Designing a minibinder against a Streptomyces OB-fold protein

The target's only cysteine lies on a strand at the binding site, between a tyrosine and an isoleucine. The target is a ChsH2 C-terminal OB-fold domain-containing protein from Streptomyces, and the sequence used may be a single domain of it.

Target sequence: MGPRGTVTTYCIVNIKAKNLDIEVPYVYAHIALDGADLALHGRIGGIPYDQVRMGLRVEPVWTDGGRHPDHYRPTGEPDADYETYKELL

Starting binder, 93 residues: GLSKLEIAYTPLSAEELRENRAALEEIAREDSEAALHATNKIVEALILEGREAEARRMNRDLLRRARERRDPRFFAQFLGRAGFIKYFFARPQ

The two are predicted to dock like this:
Amino acid sequence: MGPRGTVTTYCIVNIKAKNLDIEVPYVYAHIALDGADLALHGRIGGIPYDQVRMGLRVEPVWTDGGRHPDHYRPTGEPDADYETYKELL
Amino acid sequence: GLSKLEIAYTPLSAEELRENRAALEEIAREDSEAALHATNKIVEALILEGREAEARRMNRDLLRRARERRDPRFFAQFLGRAGFIKYFFARPQ
């Protein structure tokens, strides 16, 4: 299990790239990872796209053989306080 | 056809973006929340068309407008789009 994180910024993506077989719409998000001065981008799944928001607490979902999470999904935690991530906006 | 509300406020497929481009541009000229949503969709269309510089410029205008409204929901989404533009155009086409 990789570190949990907090969604800071995100967008709903409705375009399909020729070399990317992901169902649209999907959410592309900036995720601030717990415990490190580190952030990355990833897809948000396991939640309706219109419910993704700043402060959403997420955890990685892995597939076989992947070096990177397949996507991130909600943890069920309360949303992070705005004060904890506002400087990353 | 799609109503103004549907065009501005719901996700549009690539085909719907093309079909409704003129309507999106008309809505985008308004001084309204709907105009921000329509402009955001026009940015998506520009990305599909490979027009990176125009997409970046229009998205920067959206960011400016979002700050003026002081609504973090818009700001977060338009910042997210800025990251997506960089990601999309860094990929092999």

Every structure here was predicted, and every verdict on binding was computed from those models rather than measured.

At the start, the binder's fifth helix lay along target Thr9 to Val13 and reached target Tyr28 and Met54, while its third helix met the target loop carrying Asn14 and Ile15. Each design made one or more replacements in the current lead, the best binder so far, and was compared with it.

Design 1. E44Q changed a glutamate in the binder's third helix that hydrogen-bonded to the backbone of target Asn14 and rested against Asn14 and Ile15. Predicted binding was much weaker, and the binder could not be placed reliably. Glutamine is similar in size but neutral, so the carboxylate may have been the better partner for that backbone.

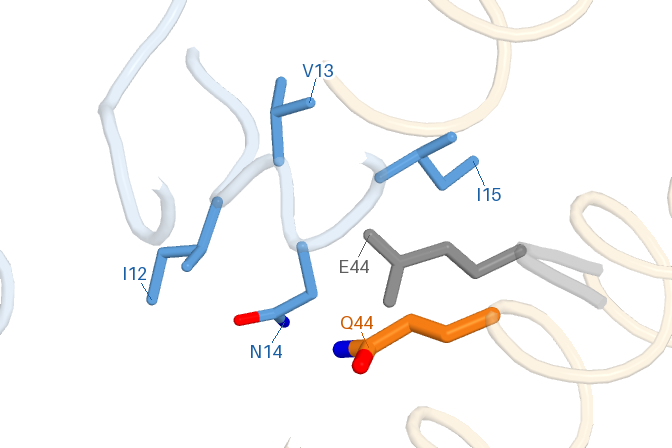
E44Q is shown near target Asn14 and Ile15, with the old side chain gray, the new one orange and target residues blue. These views use one predicted model apiece and draw its polar contacts as dashes; some don't hold up in repeat predictions, and the text doesn't count them.

Design 2. P11F replaced a binder loop proline that leaned on target Tyr49. The result was a large predicted loss, with no dependable binding position. Proline is compact and restrains the backbone, so phenylalanine may have loosened the loop or crowded the site.

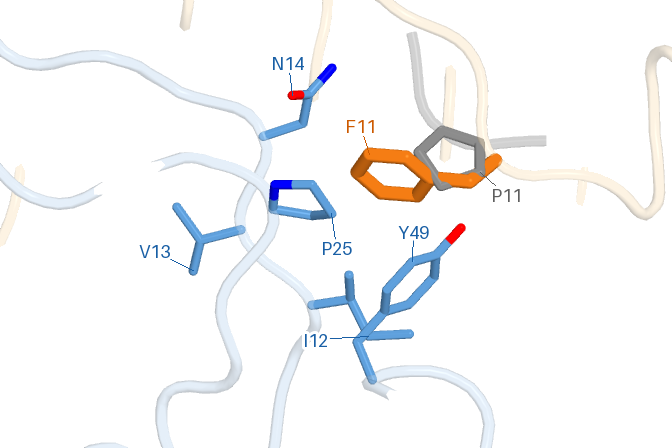
P11F is shown with target Ile12, Asn14, Pro25 and Tyr49.

Design 3. A14F+E44M altered binder Ala14, which grazed target Asn14 from the second helix, and Glu44, which bonded to that residue's backbone. Predicted binding fell sharply and the placement became uncertain. Methionine, like glutamine, lacks a carboxylate, though the added phenylalanine could also have been responsible.

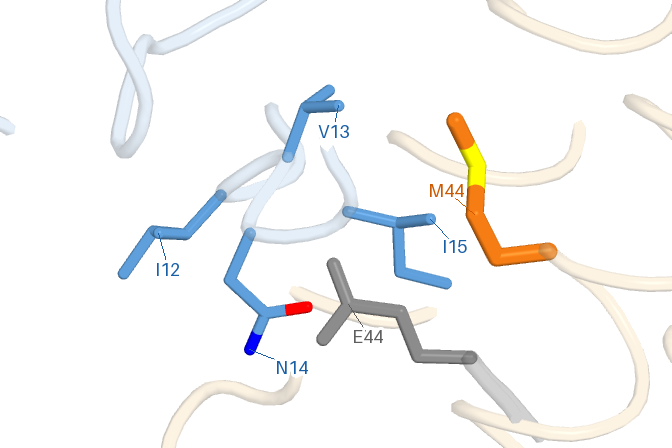
E44M is shown beside target Ile12 to Ile15.

Design 4. P11F+R73E+F84D combined the loop replacement next to target Tyr49 with two in the fifth helix. Binder Arg73 had no consistent partner, while Phe84 covered target Cys11, Val13, Ile15 and Tyr28. A large predicted loss followed, without a trustworthy complex. P11F had already been costly alone, and aspartate would put a charge on a largely nonpolar patch, but the effects could not be separated.

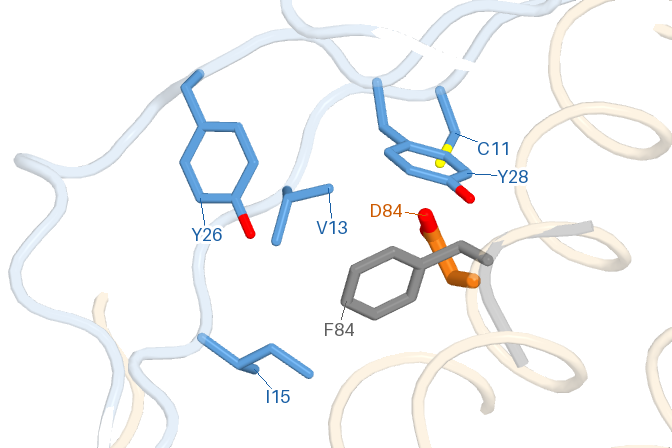
F84D, laid onto the earlier design's pose, is shown with target Cys11, Val13, Ile15 and Tyr28.

Design 5. P72W+A76L+Y87W enlarged three residues of the fifth helix. Binder Pro72 and Ala76 touched target Met54, Ala76 also shared a backbone hydrogen bond with target Tyr10, and binder Tyr87 lay against target Tyr28. Predicted binding was weaker. Binder Leu76 still reached Met54 and Trp87 still met Tyr28, but Trp72 found no regular partner and the backbone bond disappeared. Contacts with target Tyr49 and Leu89 also went, suggesting that the added bulk shifted the binder.

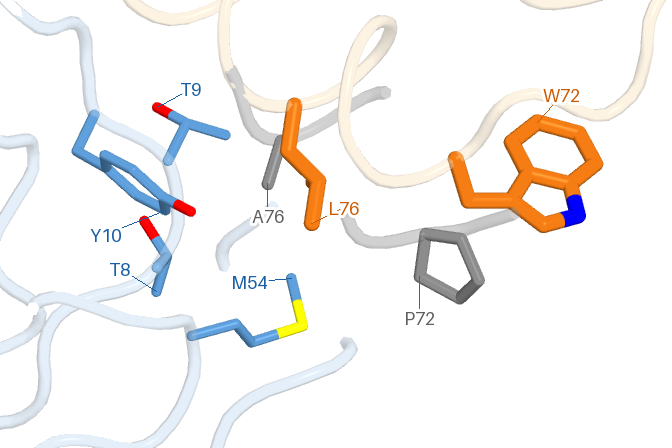
A76L and P72W are shown with target Thr9, Tyr10 and Met54.

Design 6. L12S+P72W changed a binder loop leucine that brushed target Asn14, along with the proline against target Met54. Predicted binding was far weaker, and no reliable arrangement emerged. Both designs with Trp72 had lost ground, hinting at a poor fit, although neither tested it alone.

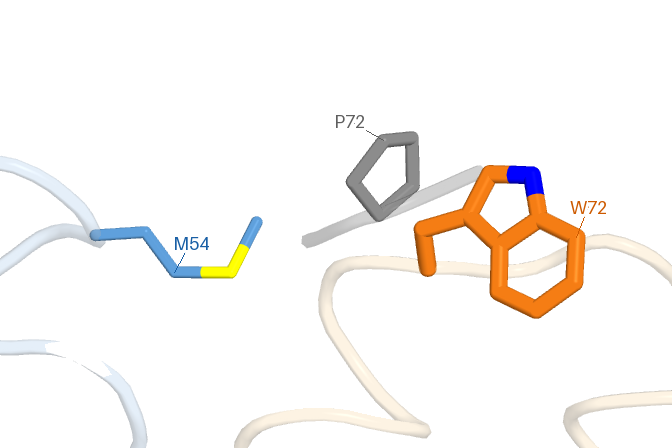
P72W is shown next to target Met54.

Design 7. A22P+I47V+Q77N involved binder Ala22, which made no lasting target contact, Ile47, which touched target Ile15, and Gln77, which lay on target Tyr10. This brought a large predicted loss and left the binding position unresolved. Proline could have disrupted the second helix, and the other two side chains may have become too short to reach their partners.

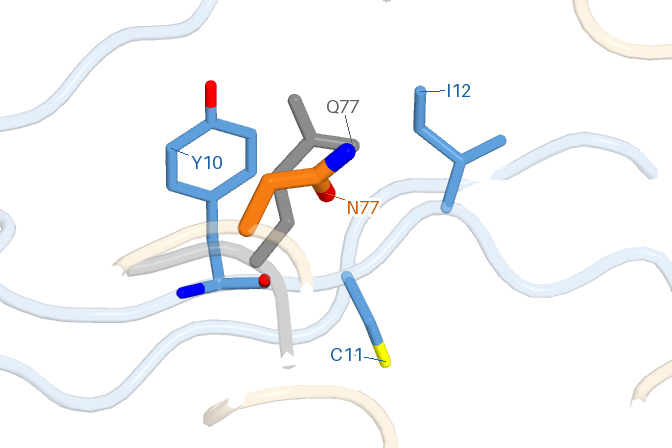
Q77N is shown with target Tyr10, Cys11 and Ile12.

Design 8. R73Q+G80T+P92E replaced the unengaged binder Arg73, the fifth-helix Gly80 that skimmed target Thr9, Tyr10, Cys11 and Tyr28, and Pro92, whose backbone hydrogen-bonded to target Asn19. Predicted binding dropped steeply, with no credible placement. A branched side chain may not have fitted where the helix passed so near the target, but the other replacements remained suspects.

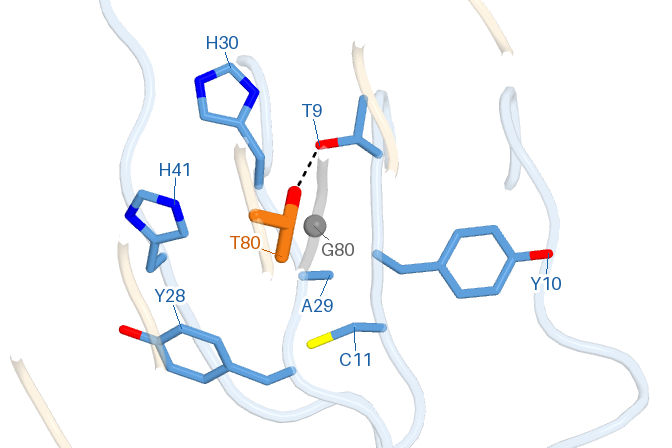
G80T is shown among target Thr9, Tyr10, Cys11 and Tyr28.

Design 9. N59S+R73E changed binder Asn59 in the fourth helix and Arg73 in the fifth, neither of which regularly touched the target. Predicted binding was stronger, and this became the current lead. Binder Ser59 stayed out of contact, but Glu73 hydrogen-bonded to target Tyr10 and the backbone of Met54, and nestled against both and Arg53. Binder Gln77 also gained a hydrogen bond to Tyr10, while Phe84 and Phe88 let go of target Ile15. A negative side chain plausibly suited the neighborhood of target Arg53 better than a positive one, though R73E was not isolated. In design 4, the accompanying replacements may have masked any benefit.

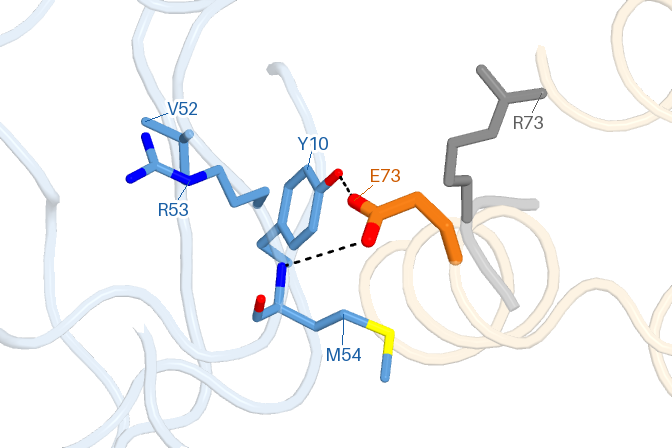
R73E is shown with target Tyr10, Arg53 and Met54.

Design 10. A76H replaced the alanine that, in the new lead, touched target Thr9 and Met54 and bonded backbone to backbone with Tyr10. The predicted loss was large. Histidine touched all three and made its own hydrogen bond to Tyr10, but the backbone pairing vanished, and binder Glu73 lost its hold on target Tyr10 and Arg53. The ring probably displaced better interactions than it supplied.

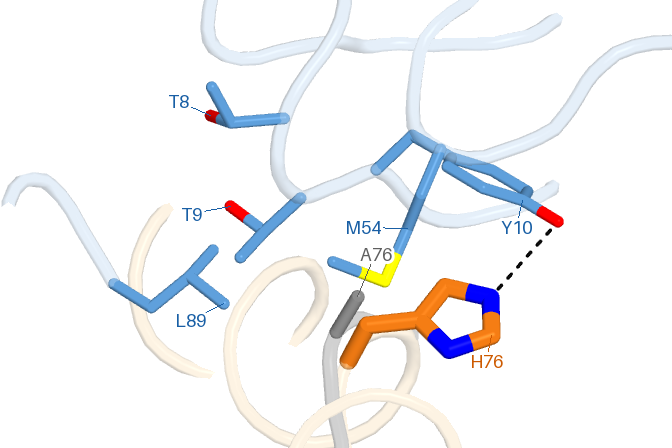
A76H is shown with target Thr9, Tyr10 and Met54.

Design 11. L12M+L17F changed binder Leu12, whose backbone now hydrogen-bonded to target Asn14, and Leu17, which just reached target Ile15 from the second helix. Predicted binding came out weaker. Binder Met12 bonded to the Asn14 backbone and Phe17 settled against Ile15, but binder Ile47 lost Ile15 and Phe88 lost target Ala17. Contacts around binder Pro11 and Glu44 also shifted, and these mixed changes did not clearly explain the result.

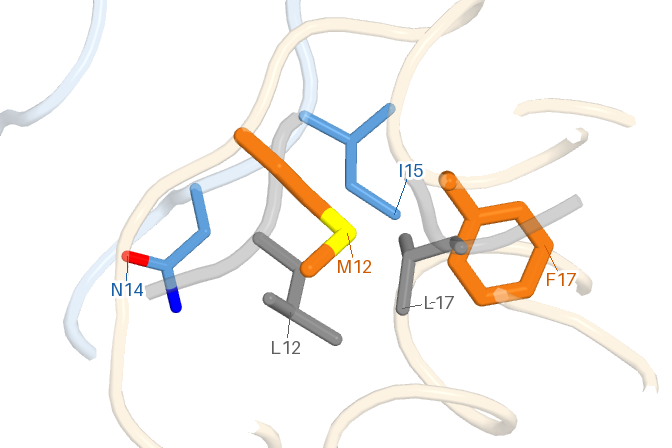
L12M and L17F are shown with target Asn14 and Ile15.

Design 12. A76T+F84Y+R91E altered the binder alanine paired with target Tyr10, the phenylalanine over target Cys11, Val13 and Tyr28, and a loop arginine that touched target Leu20 and bonded to the Asn19 backbone. Predicted binding was much weaker. Binder Tyr84 kept the same partners, but Thr76 lacked the backbone bond and Glu91 disengaged. The binder's 11–12 loop also lost target Asn14. The missing hydrogen bonds offered a likely reason, without singling out one replacement.

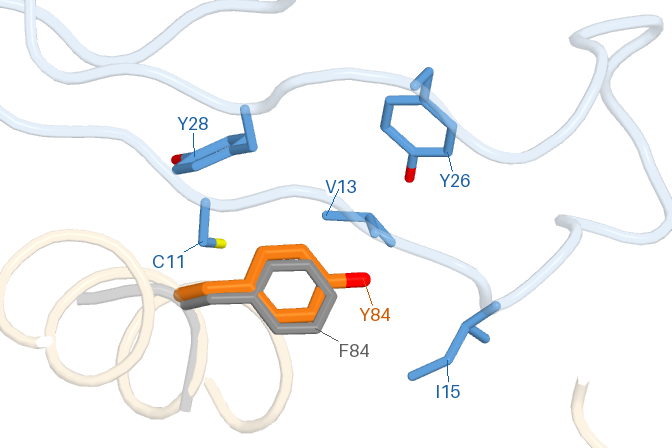
F84Y is shown with target Cys11, Val13 and Tyr28.

Design 13. A76G removed the binder methyl group that lay against target Thr9 and Met54. A large predicted loss resulted. The backbone bond to target Tyr10 survived, but binder residues 72, 73 and 76 all lost Met54, and Arg91 lost its bond to target Asn19. Alanine seemed to fill a small space while steadying the helix: glycine left it empty, and every larger residue tried had come with loss of the backbone pairing.

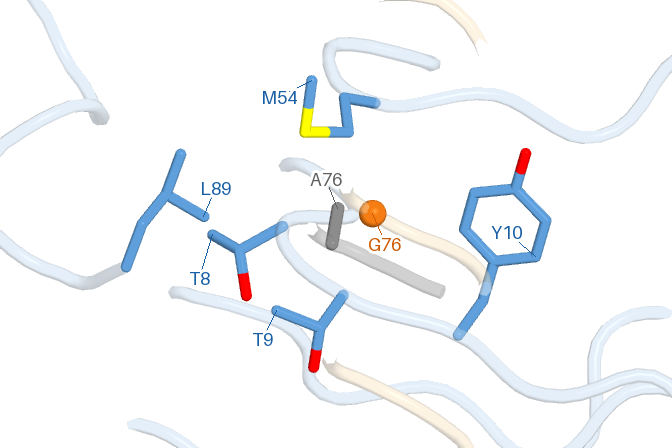
A76G is shown with target Thr9, Tyr10 and Met54.

Design 14. G80V+F88L changed the binder glycine facing target Thr9 to Cys11 and Tyr28, and the phenylalanine resting on target Ala17. Predicted binding weakened greatly, and the complex could not be modelled with confidence. Valine branches near the backbone as threonine does, so crowding at position 80 would fit both this and design 8, though neither isolated it.

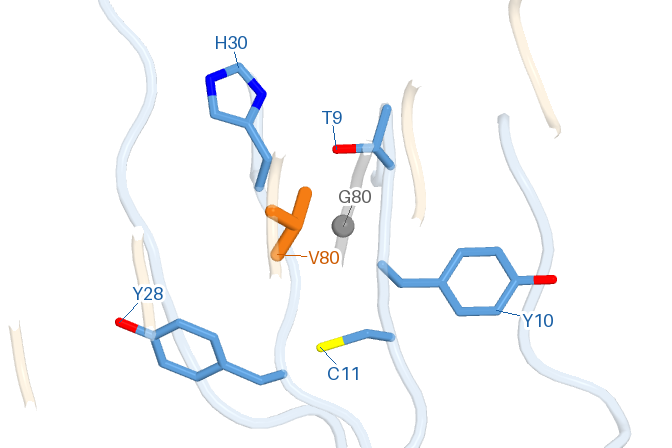
G80V is shown among target Thr9, Tyr10, Cys11 and Tyr28.

Design 15. L63I replaced a leucine in the binder's fourth helix that had no persistent target contact. It gave a predicted gain and was carried forward in the current lead. Isoleucine also stayed clear of the target, so the contacts did not explain the gain. An effect on the binder's internal packing was one possibility.

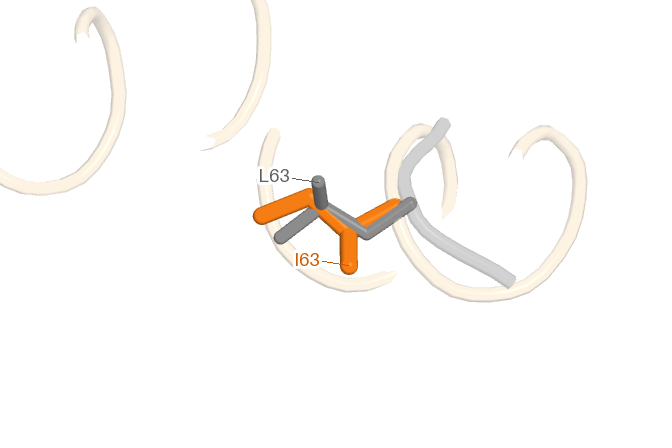
L63I is shown, with no target residue near enough to be drawn.

Design 16. K4R+L48S+G83A changed binder Lys4, out of contact in the first helix, Leu48, which touched target Ile15 from the third, and Gly83, which grazed target Tyr28 from the fifth. Predicted binding was stronger, and all three were kept. Binder Arg4 remained unengaged, Ser48 still touched Ile15, and Ala83 now met target His41. Alanine may have added a small contact and firmed the helix, but its share of the gain was unknown.

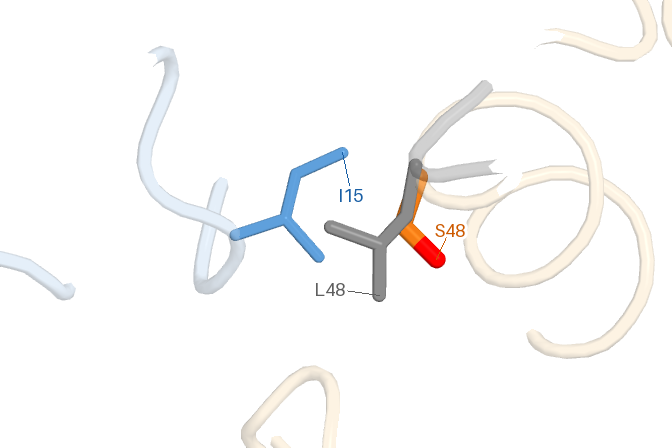
L48S is shown beside target Ile15.

Design 16 was the best overall, carrying K4R+L48S+N59S+L63I+R73E+G83A. Its interface was modelled with confidence, and its predicted binding was far stronger than that of the starting binder.

Final binder: GLSRLEIAYTPLSAEELRENRAALEEIAREDSEAALHATNKIVEALISEGREAEARRMSRDLIRRARERRDPEFFAQFLGRAAFIKYFFARPQ

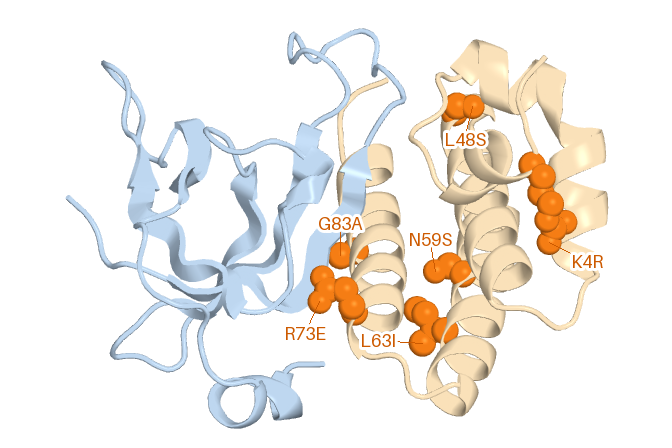
The final complex is shown with the target pale blue, the binder pale orange and the side chains that differ from the start as orange spheres.

For this target, the predictions favor a helix held close to the strand around Tyr10 and Cys11. Single replacements gave the clearest support for three binder residues: alanine at 76, against target Thr9 and Met54; glutamate at 44, bonding to the target Asn14 backbone; and proline at 11, beside target Tyr49.

On less direct evidence, the predictions favor binder Glu73 and Gln77 as hydrogen-bond partners for target Tyr10, glycine at 80 and alanine at 83. The final model also kept binder Pro72 against target Met54, aromatic residues at 84, 87 and 88 over target Cys11, Val13, Tyr28 and Ala17, and binder arginines at 81 and 91 reaching the target backbone at Ile12 and Asn19. The changes to avoid, by these predictions, are enlarging or shrinking binder Ala76, neutralizing Glu44, putting a bulky ring at 11 and, more tentatively, adding bulk at 72 or 80.